# Fitting an antibody Fv to the ribosomal processing protease Prp

An exposed tryptophan, a pair of glycines and a scatter of charges of both signs make an awkward surface to bind. A partner has to cover the aromatic ring, approach a loop that offers only backbone, and place its own charges among mixed neighbours. That was the problem posed by this site on the ribosomal processing cysteine protease Prp from a Clostridiaceae bacterium. All structures here were computed, and every verdict on binding came from a predicted score for the interface, not a measurement.

Target sequence: MIEVRVSKWGGVCSLVVEGHAGAAPKGRDIVCAAASALVYALDGTLRAFGAVVEGGLSPGRAVIRCGDNDRVRTAFLVAAVGFAQLQASYPQFVRASFEGLSC

Starting Fv: VH: QVQLVQSGAEVKKPGASVKVSCKASGYNFTDTSMHWVRQAPGQGLEWMGETDTSNGKTTYNEKFKGKATMTRDTSTSTAYMELSSLRSEDTAVYYCTIQHEDYLALAYWGQGTLVTVSS VL: DIVMTQTPLSLSVTPGQPASISCRSSQSLELSEGSYLLEWYLQKPGQSPKLLIYKASNRASGVPDRFSGSGSGTGFTLKISRVEAEDVGVYYCFQLLKPPGTFGGGTKLEIK

The predicted pose of the binder on its target:
């Protein structure tokens, strides 16, 4: 199960992704690959903005936190929509929750 | 230059209401939430709540739910805080303030609005 | 609610001498590994609060280097290496990591 939390609170946008889907053997798990692509796209976009990004990316856990503004909020919304769609397609492997952002 | 300019001092009687304004300039108003902080005479600072200026959603300190109503007008880049059913203990200076996006800290403050509630 | 406890309540300091103010939180203020969302403010008489320190140890723009912040977890310290007359006022610690935002009770700094 991949657990995803996307939130905005106190001027901070946050993404926390934990776990693994277990949909296929390592290297062939399309659900884990999709989740990783969303995480890396968010991280890369925020760094391309020149934003200060808190947190870290490690096996089985990703934390991305960034000070809010229109660009940052939009990037997090894209990630949130992506995880909502992934949950809709693979509800047995992905559980996502969203707070302070419209999805 | 980021500026937050608040409305002038108010004197009110118990039971009345007051609406304090905070006009923002020098940044994109919808980028960050507007925060409100209270300071009663001779007392410390107290966080009241914040409004997400992009969508109008407000998070209140539970102590001020039902007392304070926080709103904003994006067309004028102005935030508002209304206090209802005023009592003498609502006498305080009220500040608006915003975070610096990189510091994640309340870096820019209004000049404060004194609200005095007396019979 | 995260309770923020400041000590001392007041300080009287000879100009040029150091000062130290403590802030303790009832819960950890860790934002991410090694990063703590703890702020220090100075409110000079008759003025709005001014940010001194963000993320526990970083000076805000324009803050003199005689001010330094330190700490981790639940215990934080603001130090002034050599107090000047302009440093008079009330110092507050603050957190907004978890709602509601909470200030410490304040520490009044005076010059002897």
């Amino acid at each position: 199960m991949i657990e995803v939390r996307v939130s905005k609170w106190g001027g901070v946008c946050s993404l926390v992704v934990e776990g693994h889907a277990g949909a296929a053997p390592k290297g062939r798990d399309i659900v884990c690959a999709a989740a990783s692509a969303l995480v890396y796209a968010l991280d890369g976009t925020l760094r391309a903005f020149g934003a200060v990004v808190e947190g870290g990316l490690s096996p089985g856990r990703a934390v991305i936190r960034c000070g809010d503004n229109d660009r940052v909020r939009t990037a997090f919304l894209v990630a949130a929509v992506g995880f909502a769609q992934l949950q809709a397609s693979y509800p047995q492997f992905v559980r996502a929750s969203f707070e302070g952002l419209s999805c | 230059q980021v500026q937050l300019v608040q409305s002038g001092a108010e004197v009110k009687k118990p039971g009345a209401s007051v609406k304090v304004s905070c006009k923002a300039s020098g940044y994109n108003f919808t980028d960050t939430s507007m925060h409100w902080v209270r300071q009663a005479p001779g007392q410390g600072l107290e966080w009241m709540g914040e409004t997400d200026t992009s969508n109008g959603k407000t998070t209140y300190n539970e102590k001020f739910k039902g007392k304070a109503t926080m709103t904003r007008d994006t067309s004028t880049s102005t935030a508002y805080m209304e206090l209802s059913s005023l009592r003498s203990e609502d006498t305080a200076v009220y500040y608006c303030t915003i975070q610096h996006e990189d510091y994640l800290a309340l870096a820019y403050w209004g000049q404060g609005t004194l609200v005095t509630v007396s019979s | 609610d995260i309770v923020m406890t400041q000590t001392p309540l007041s300080l009287s300091v000879t100009p040029g001498q150091p000062a130290s103010i403590s802030c303790r939180s009832s819960q950890s203020l860790e934002l991410s590994e090694g990063s703590y969302l703890l702020e220090w403010y100075l409110q000079k008489p008759g003025q709005s609060p001014k940010l001194l320190i963000y993320k526990a140890s970083n000076r805000a723009s324009g803050v003199p280097d005689r001010f330094s912040g330190s700490g981790s977890g639940t215990g934080f310290t603001l130090k002034i290496s050599r107090v000047e007359a302009e440093d008079v006022g009330v110092y507050y610690c603050f957190q907004l990591l978890k709602p509601p935002g909470t200030f410490g009770g304040g520490t009044k700094l005076e010059i002897k």

Numbering runs sequentially along each chain. Binder residues are marked heavy or light, and all others belong to Prp. A script chose the swaps and made each mutant from the incumbent, the best design up to that point.

## Heavy Thr30→Ile and Glu50→Thr

Heavy Thr30, in CDR-H1, hydrogen-bonded to Asp70 and, through its backbone, to Arg73. Heavy Glu50, in CDR-H2, lay against Trp9 and bonded to the Gly10 backbone.

The mutant was a better predicted binder and became the incumbent. Heavy Ile30 kept only the backbone bond, and heavy Thr50 only the Trp9 contact. Heavy Asn28 lost its bond to Asp70, but heavy Asp31 also escaped that residue's like charge. Reduced repulsion, or having one less carboxylate to bury, may have outweighed the lost bonds; neither swap could be credited alone.

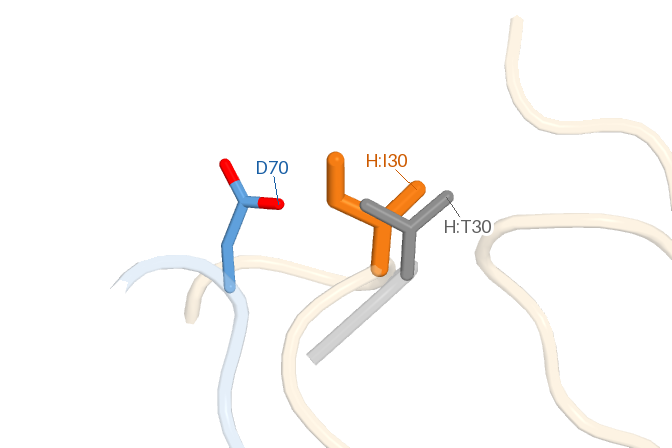
Heavy Thr30→Ile beside Asp70, with the old side chain gray, the new one orange and target residues blue. Dashes in these pictures mark polar contacts in a single prediction; a bond that most other predictions lack is treated as absent in the text.

## Heavy Thr59→Lys

Heavy Thr59, in CDR-H2, rested against Trp9. Lysine was predicted to be tolerated, with no real change, and the incumbent stayed. The new side chain also touched Trp9, but its charge found no partner in this pose.

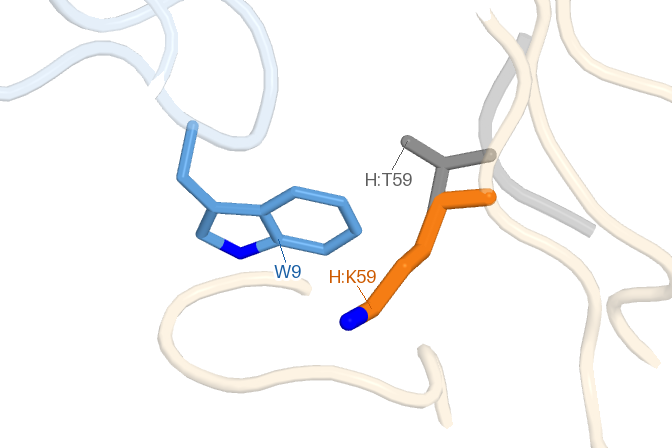
Heavy Thr59→Lys beside Trp9.

## Heavy Gln99→Thr and Asp102→Asn

In CDR-H3, heavy Gln99 hydrogen-bonded to the Gly10 backbone and heavy Asp102 leaned on Val52. Computed binding went up, and both swaps were carried forward.

Heavy Thr99 only grazed Gly10 and Gly11, heavy Asn102 stayed on Val52, and the Fv shifted. Heavy Asp31 traded hydrogen bonds with Asp70 and Arg73 for a salt bridge to Arg73, heavy Ser33 met Gly10, and heavy Ser54 bonded to Lys8. Light Leu31 lost its backbone bond to Arg65. A shorter side chain by the glycines and a neutral one by the valine may together have allowed better seating.

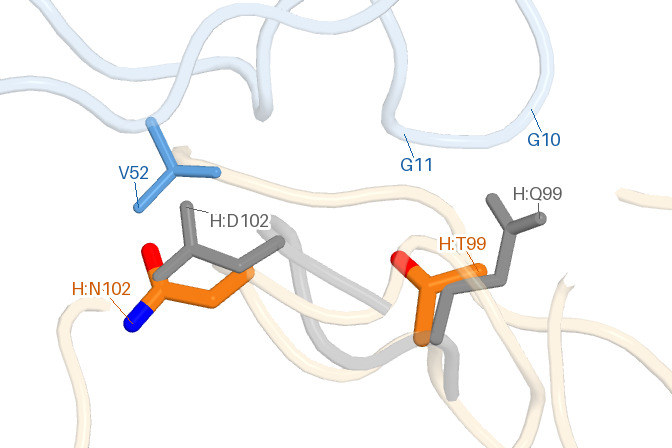
Heavy Gln99→Thr and Asp102→Asn near Gly10, Gly11 and Val52, with the old binder laid onto the new pose.

## Heavy Thr59→Ser

Heavy Thr59 now hydrogen-bonded to Trp9 as well as touching it. Serine came out level by the score and was not adopted. It preserved both interactions, suggesting that the threonine methyl contributed little.

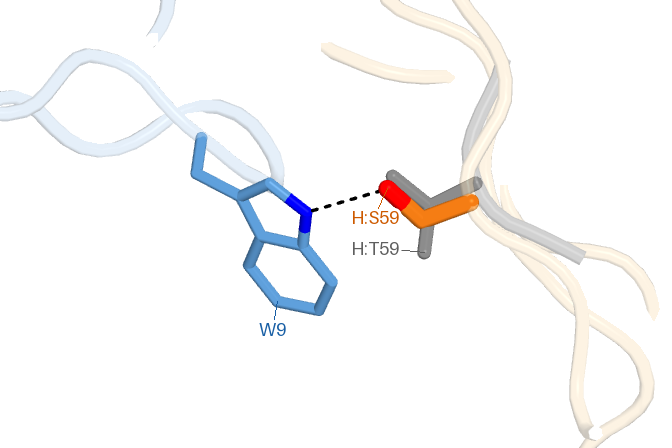
Heavy Thr59→Ser next to Trp9.

## Heavy Asp31→Arg and Ser54→Gly

Heavy Asp31 contacted Asn69 and paired with Arg73, while heavy Ser54, in CDR-H2, bonded to Lys8. The result was a large predicted loss, and the incumbent stood.

The mutant could not be placed reliably on Prp. Turning an acid into a base opposite Arg73 would plausibly exchange attraction for repulsion, and glycine had no hydroxyl to offer Lys8. Either or both could have been responsible.

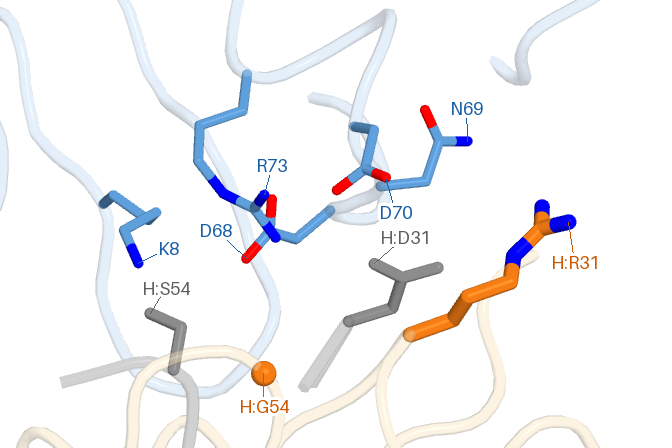
Heavy Asp31→Arg and Ser54→Gly with Lys8, Asp68, Asn69, Asp70 and Arg73.

## Light Leu31→Trp

Light Leu31, in CDR-L1, lay across Glu54, Val63 and Arg65, its backbone bonded to Arg61. The tryptophan mutant was a poorer predicted binder and was dropped. The indole touched the same three side chains and added Gly55, but the Arg61 bond disappeared. Accommodating the ring may have displaced the loop.

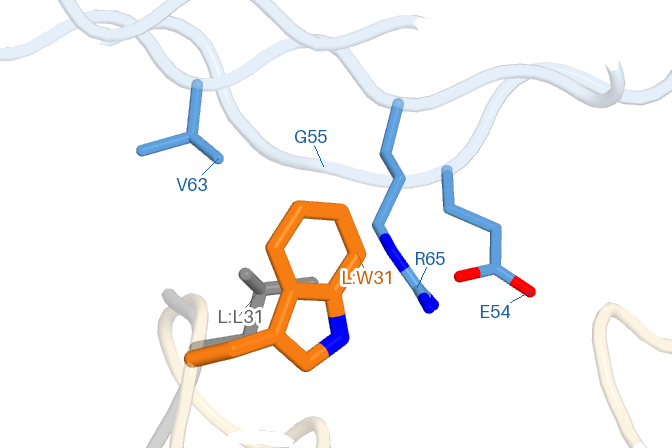
Light Leu31→Trp among Glu54, Gly55, Val63 and Arg65.

## Heavy Asp52→Tyr and light Leu31→Ser

Heavy Asp52, in CDR-H2, formed a salt bridge with Lys8, and light Leu31 covered the patch around Val63. Computed binding went down sharply, so neither swap was kept.

No dependable pose emerged. Tyrosine could not supply the charge for Lys8, and serine lacked leucine's nonpolar surface, but this mutant could not separate the two effects.

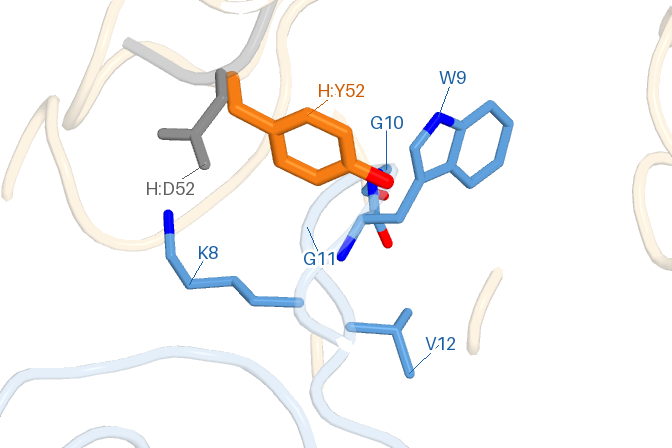
Heavy Asp52→Tyr near Lys8 through Val12, with the mutant laid onto the earlier design's pose.

## Heavy Thr59→Lys in the shifted pose

Lysine was tried again where heavy Thr59 touched and hydrogen-bonded to Trp9. This time it was predicted to be advantageous, and it entered the incumbent.

Heavy Lys59 gave up the hydrogen bond, stayed against the ring and formed a salt bridge with Prp's Glu99. Heavy Trp47 and heavy Thr50 lost contact with Trp9. The shift accompanying the CDR-H3 swaps had probably brought Glu99 within reach, which would explain why the same swap had earlier made no difference.

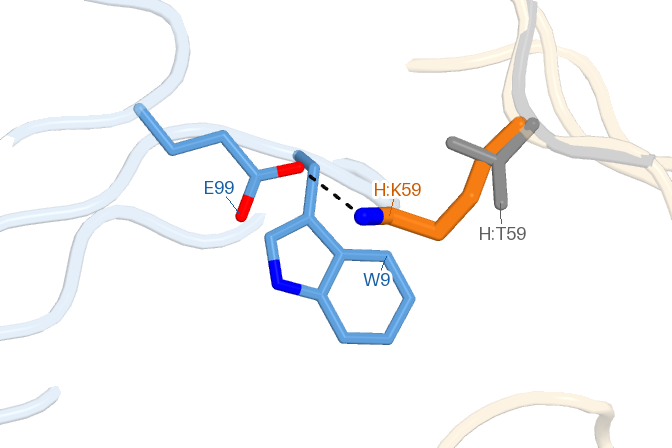
Heavy Thr59→Lys with Trp9 and Glu99.

## Heavy Lys59→Arg and Leu104→His

Heavy Lys59 spanned Trp9 and Glu99. Heavy Leu104, in CDR-H3, sat among Val12, Glu54, Arg65 and Cys66. The mutant was inferior by the score and was set aside.

Arginine retained both of lysine's interactions. Histidine left Arg65 but hydrogen-bonded to Glu54 and the Gly67 backbone, and further contacts appeared elsewhere. Those additions did not explain the loss. Stripping water from a polar ring may have cost more than its bonds repaid, although the arginine could also have contributed.

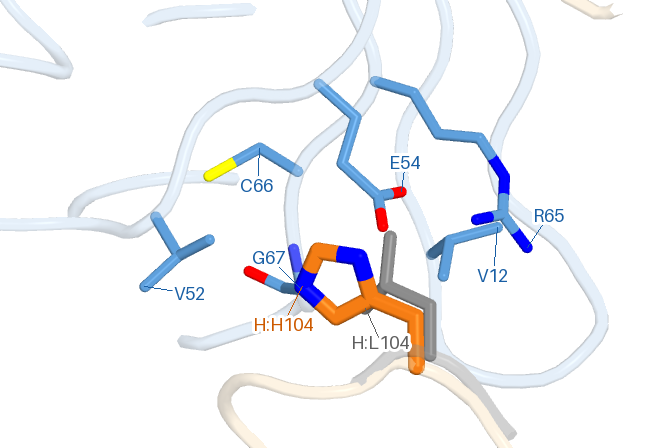
Heavy Leu104→His among Val12, Val52, Glu54, Arg65, Cys66 and Gly67.

## Heavy Ser54→Gln

The one contact of heavy Ser54 was its hydrogen bond to Lys8. Glutamine brought a predicted gain and was carried forward. It held that bond and also lay against Arg73, so its extra length probably let it engage both basic residues.

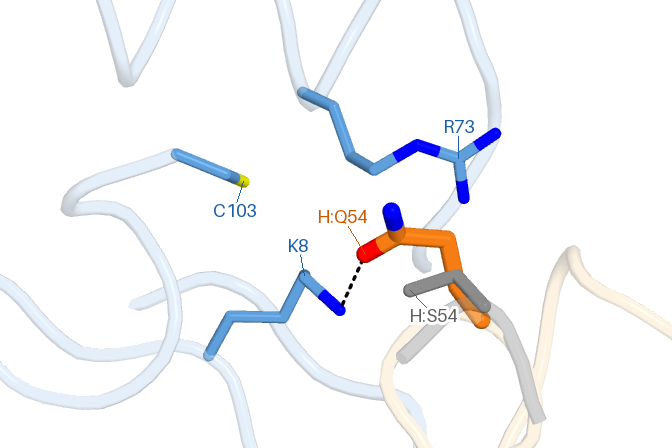
Heavy Ser54→Gln with Lys8, Arg73 and Cys103.

## Heavy Ser33→Asn

Heavy Ser33, in CDR-H1, sat directly against Gly10. Asparagine was predicted to be severely damaging, leaving the incumbent in place. There was no trustworthy pose to inspect. Glycine permits a very close approach, and there may have been no room for even a modestly larger side chain.

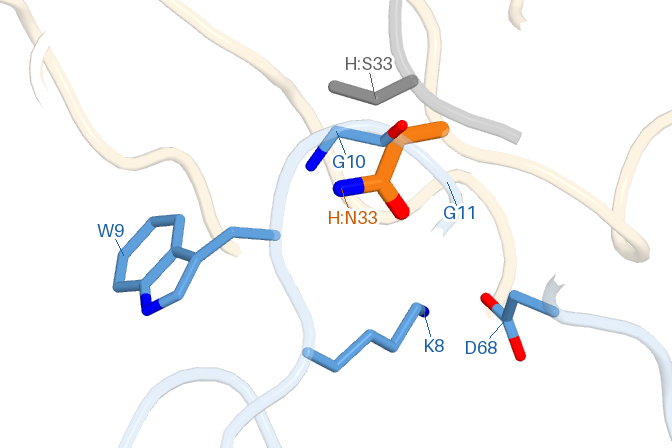
Heavy Ser33→Asn near Lys8, Trp9, Gly10, Gly11 and Asp68.

## Heavy Thr50→Ile and light Leu37→Ser

Heavy Thr50 was back against Trp9 in the incumbent, while light Leu37, in CDR-L1, just brushed Glu54 and Arg65. This mutant was a far poorer predicted binder and was discarded.

Heavy Ile50 touched Trp9 and Gly10, and light Ser37 made no consistent contact. Heavy Gln54 gained a bond to Arg73, but heavy His35 lost its bond to the Gly10 backbone and light Leu31 left Val63. Isoleucine may have crowded the glycine loop, or serine may have removed support from CDR-L1.

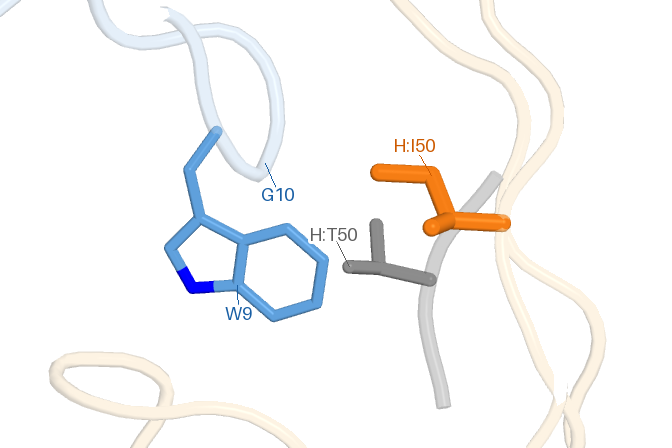
Heavy Thr50→Ile beside Trp9 and Gly10.

## Heavy Thr53→Ser and Lys57→Gly

Neither of these CDR-H2 residues had a lasting contact with Prp. Computed binding was essentially unchanged, and the incumbent remained. The replacements also stayed clear of the target. Heavy Ser33 acquired bonds to the Gly10 and Gly11 backbones, with no evident net benefit.

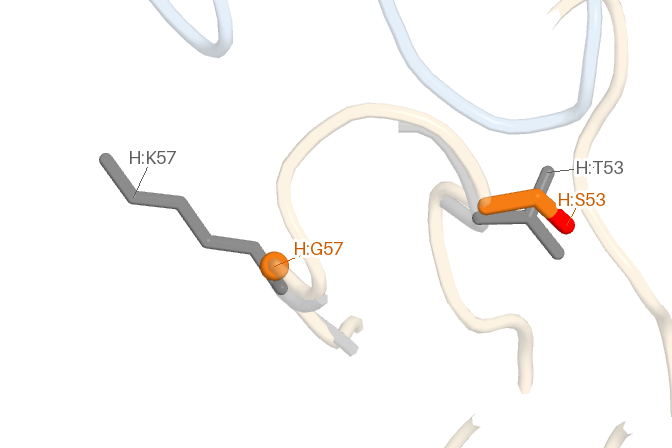
Heavy Thr53→Ser and Lys57→Gly, with no target residue close enough to draw.

## Heavy Ile30→Leu

Heavy Ile30 engaged Arg73 through its backbone alone. Leucine gave neither a predicted gain nor a loss and was not kept. The bond persisted, as one would expect of an interaction that did not use the side chain.

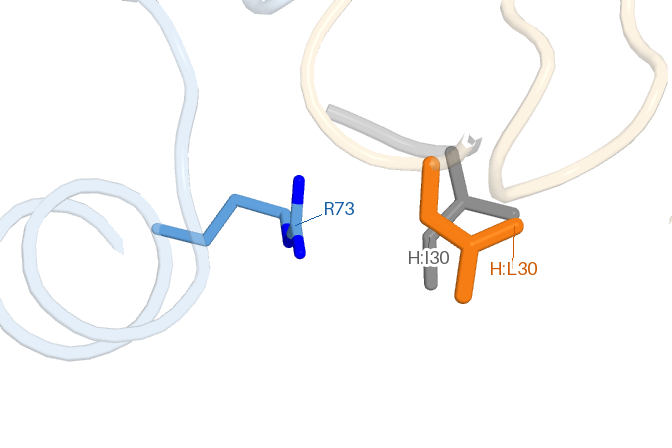
Heavy Ile30→Leu beside Arg73.

## Heavy Leu104→Phe

Heavy Leu104 still nestled among Val12, Glu54, Arg65 and Cys66. With phenylalanine, computed binding went down, so leucine stayed.

The ring added Val52 and Gly67 but lost Arg65, as histidine had. Since phenylalanine is nonpolar, polarity alone could not account for both results. This patch may suit a branched aliphatic shape better than a flat ring.

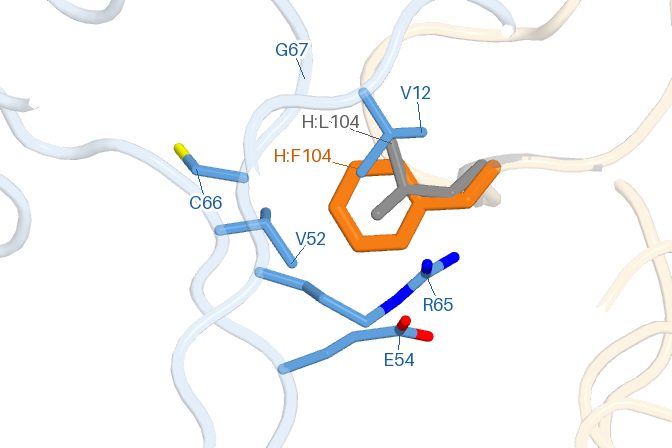
Heavy Leu104→Phe among Val12, Val52, Glu54, Arg65, Cys66 and Gly67.

## Heavy Asp52→Tyr

Heavy Asp52 paired with Lys8 but also lay near the like charge of Asp68. Tyrosine on its own was far inferior by the score and was rejected.

The complex again had no reliable pose. Losing the salt bridge, adding bulk, or both apparently outweighed any relief from repulsion. This swap could therefore have sufficed for the earlier loss alongside light Leu31→Ser.

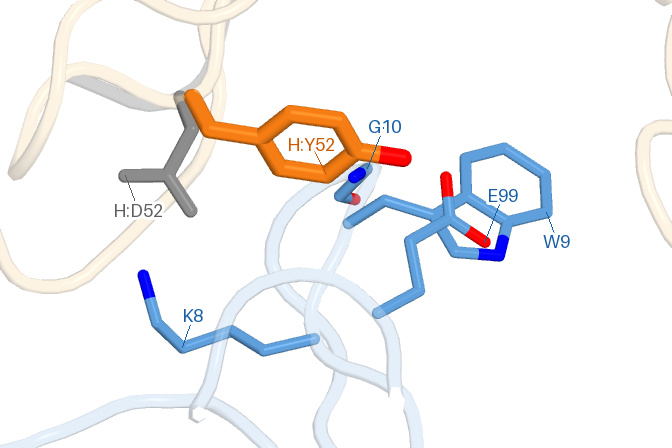
Heavy Asp52→Tyr near Lys8, Trp9, Gly10 and Glu99, with the mutant laid onto the earlier design's pose.

## The resulting Fv

The best design carried heavy Thr30→Ile, Glu50→Thr, Ser54→Gln, Thr59→Lys, Gln99→Thr and Asp102→Asn, with the light chain unchanged. It was a far better predicted binder than the start, and its interface was modelled with confidence.

Final Fv: VH: QVQLVQSGAEVKKPGASVKVSCKASGYNFIDTSMHWVRQAPGQGLEWMGTTDTQNGKTKYNEKFKGKATMTRDTSTSTAYMELSSLRSEDTAVYYCTITHENYLALAYWGQGTLVTVSS VL: DIVMTQTPLSLSVTPGQPASISCRSSQSLELSEGSYLLEWYLQKPGQSPKLLIYKASNRASGVPDRFSGSGSGTGFTLKISRVEAEDVGVYYCFQLLKPPGTFGGGTKLEIK

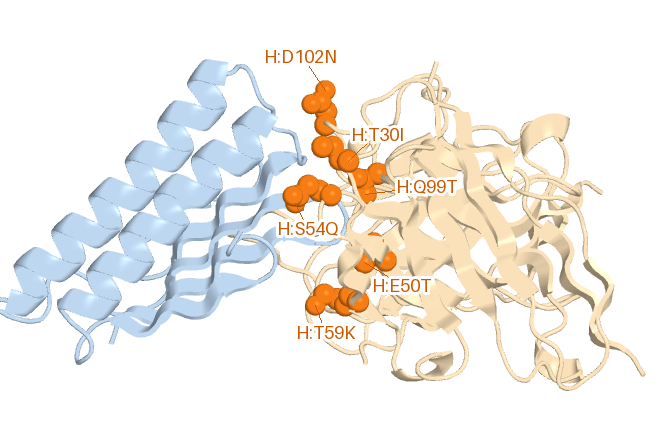
The whole final complex, with Prp pale blue, the binder pale orange and side chains that differ from the start as orange spheres.

## What Prp asked of a binder

The predictions favored matched charges: heavy Asp31 opposite Arg73, heavy Asp52 opposite Lys8 and, once the pose allowed it, heavy Lys59 opposite Glu99. They also favored a long, neutral polar side chain at heavy 54, reaching both Lys8 and Arg73. Light Lys55 paired with Glu54, though it was never varied.

Trp9 was covered by heavy Thr50 and heavy Lys59, along with the untested light Leu96 and light Pro99. Beside the glycine loop, where heavy His35 bonded to backbone, the favored designs had small residues: serine at heavy 33 and threonine at heavy 50 and 99, although the threonines were only assessed in paired swaps. Against the strands, leucine was preferred at heavy 104 and light 31. Heavy 30, 53 and 57 tolerated the changes tried.

The predictions argued against enlarging side chains at the glycine loop, removing the acids that faced Lys8 and Arg73, and replacing those two leucines with rings, even when the ring touched more of the target.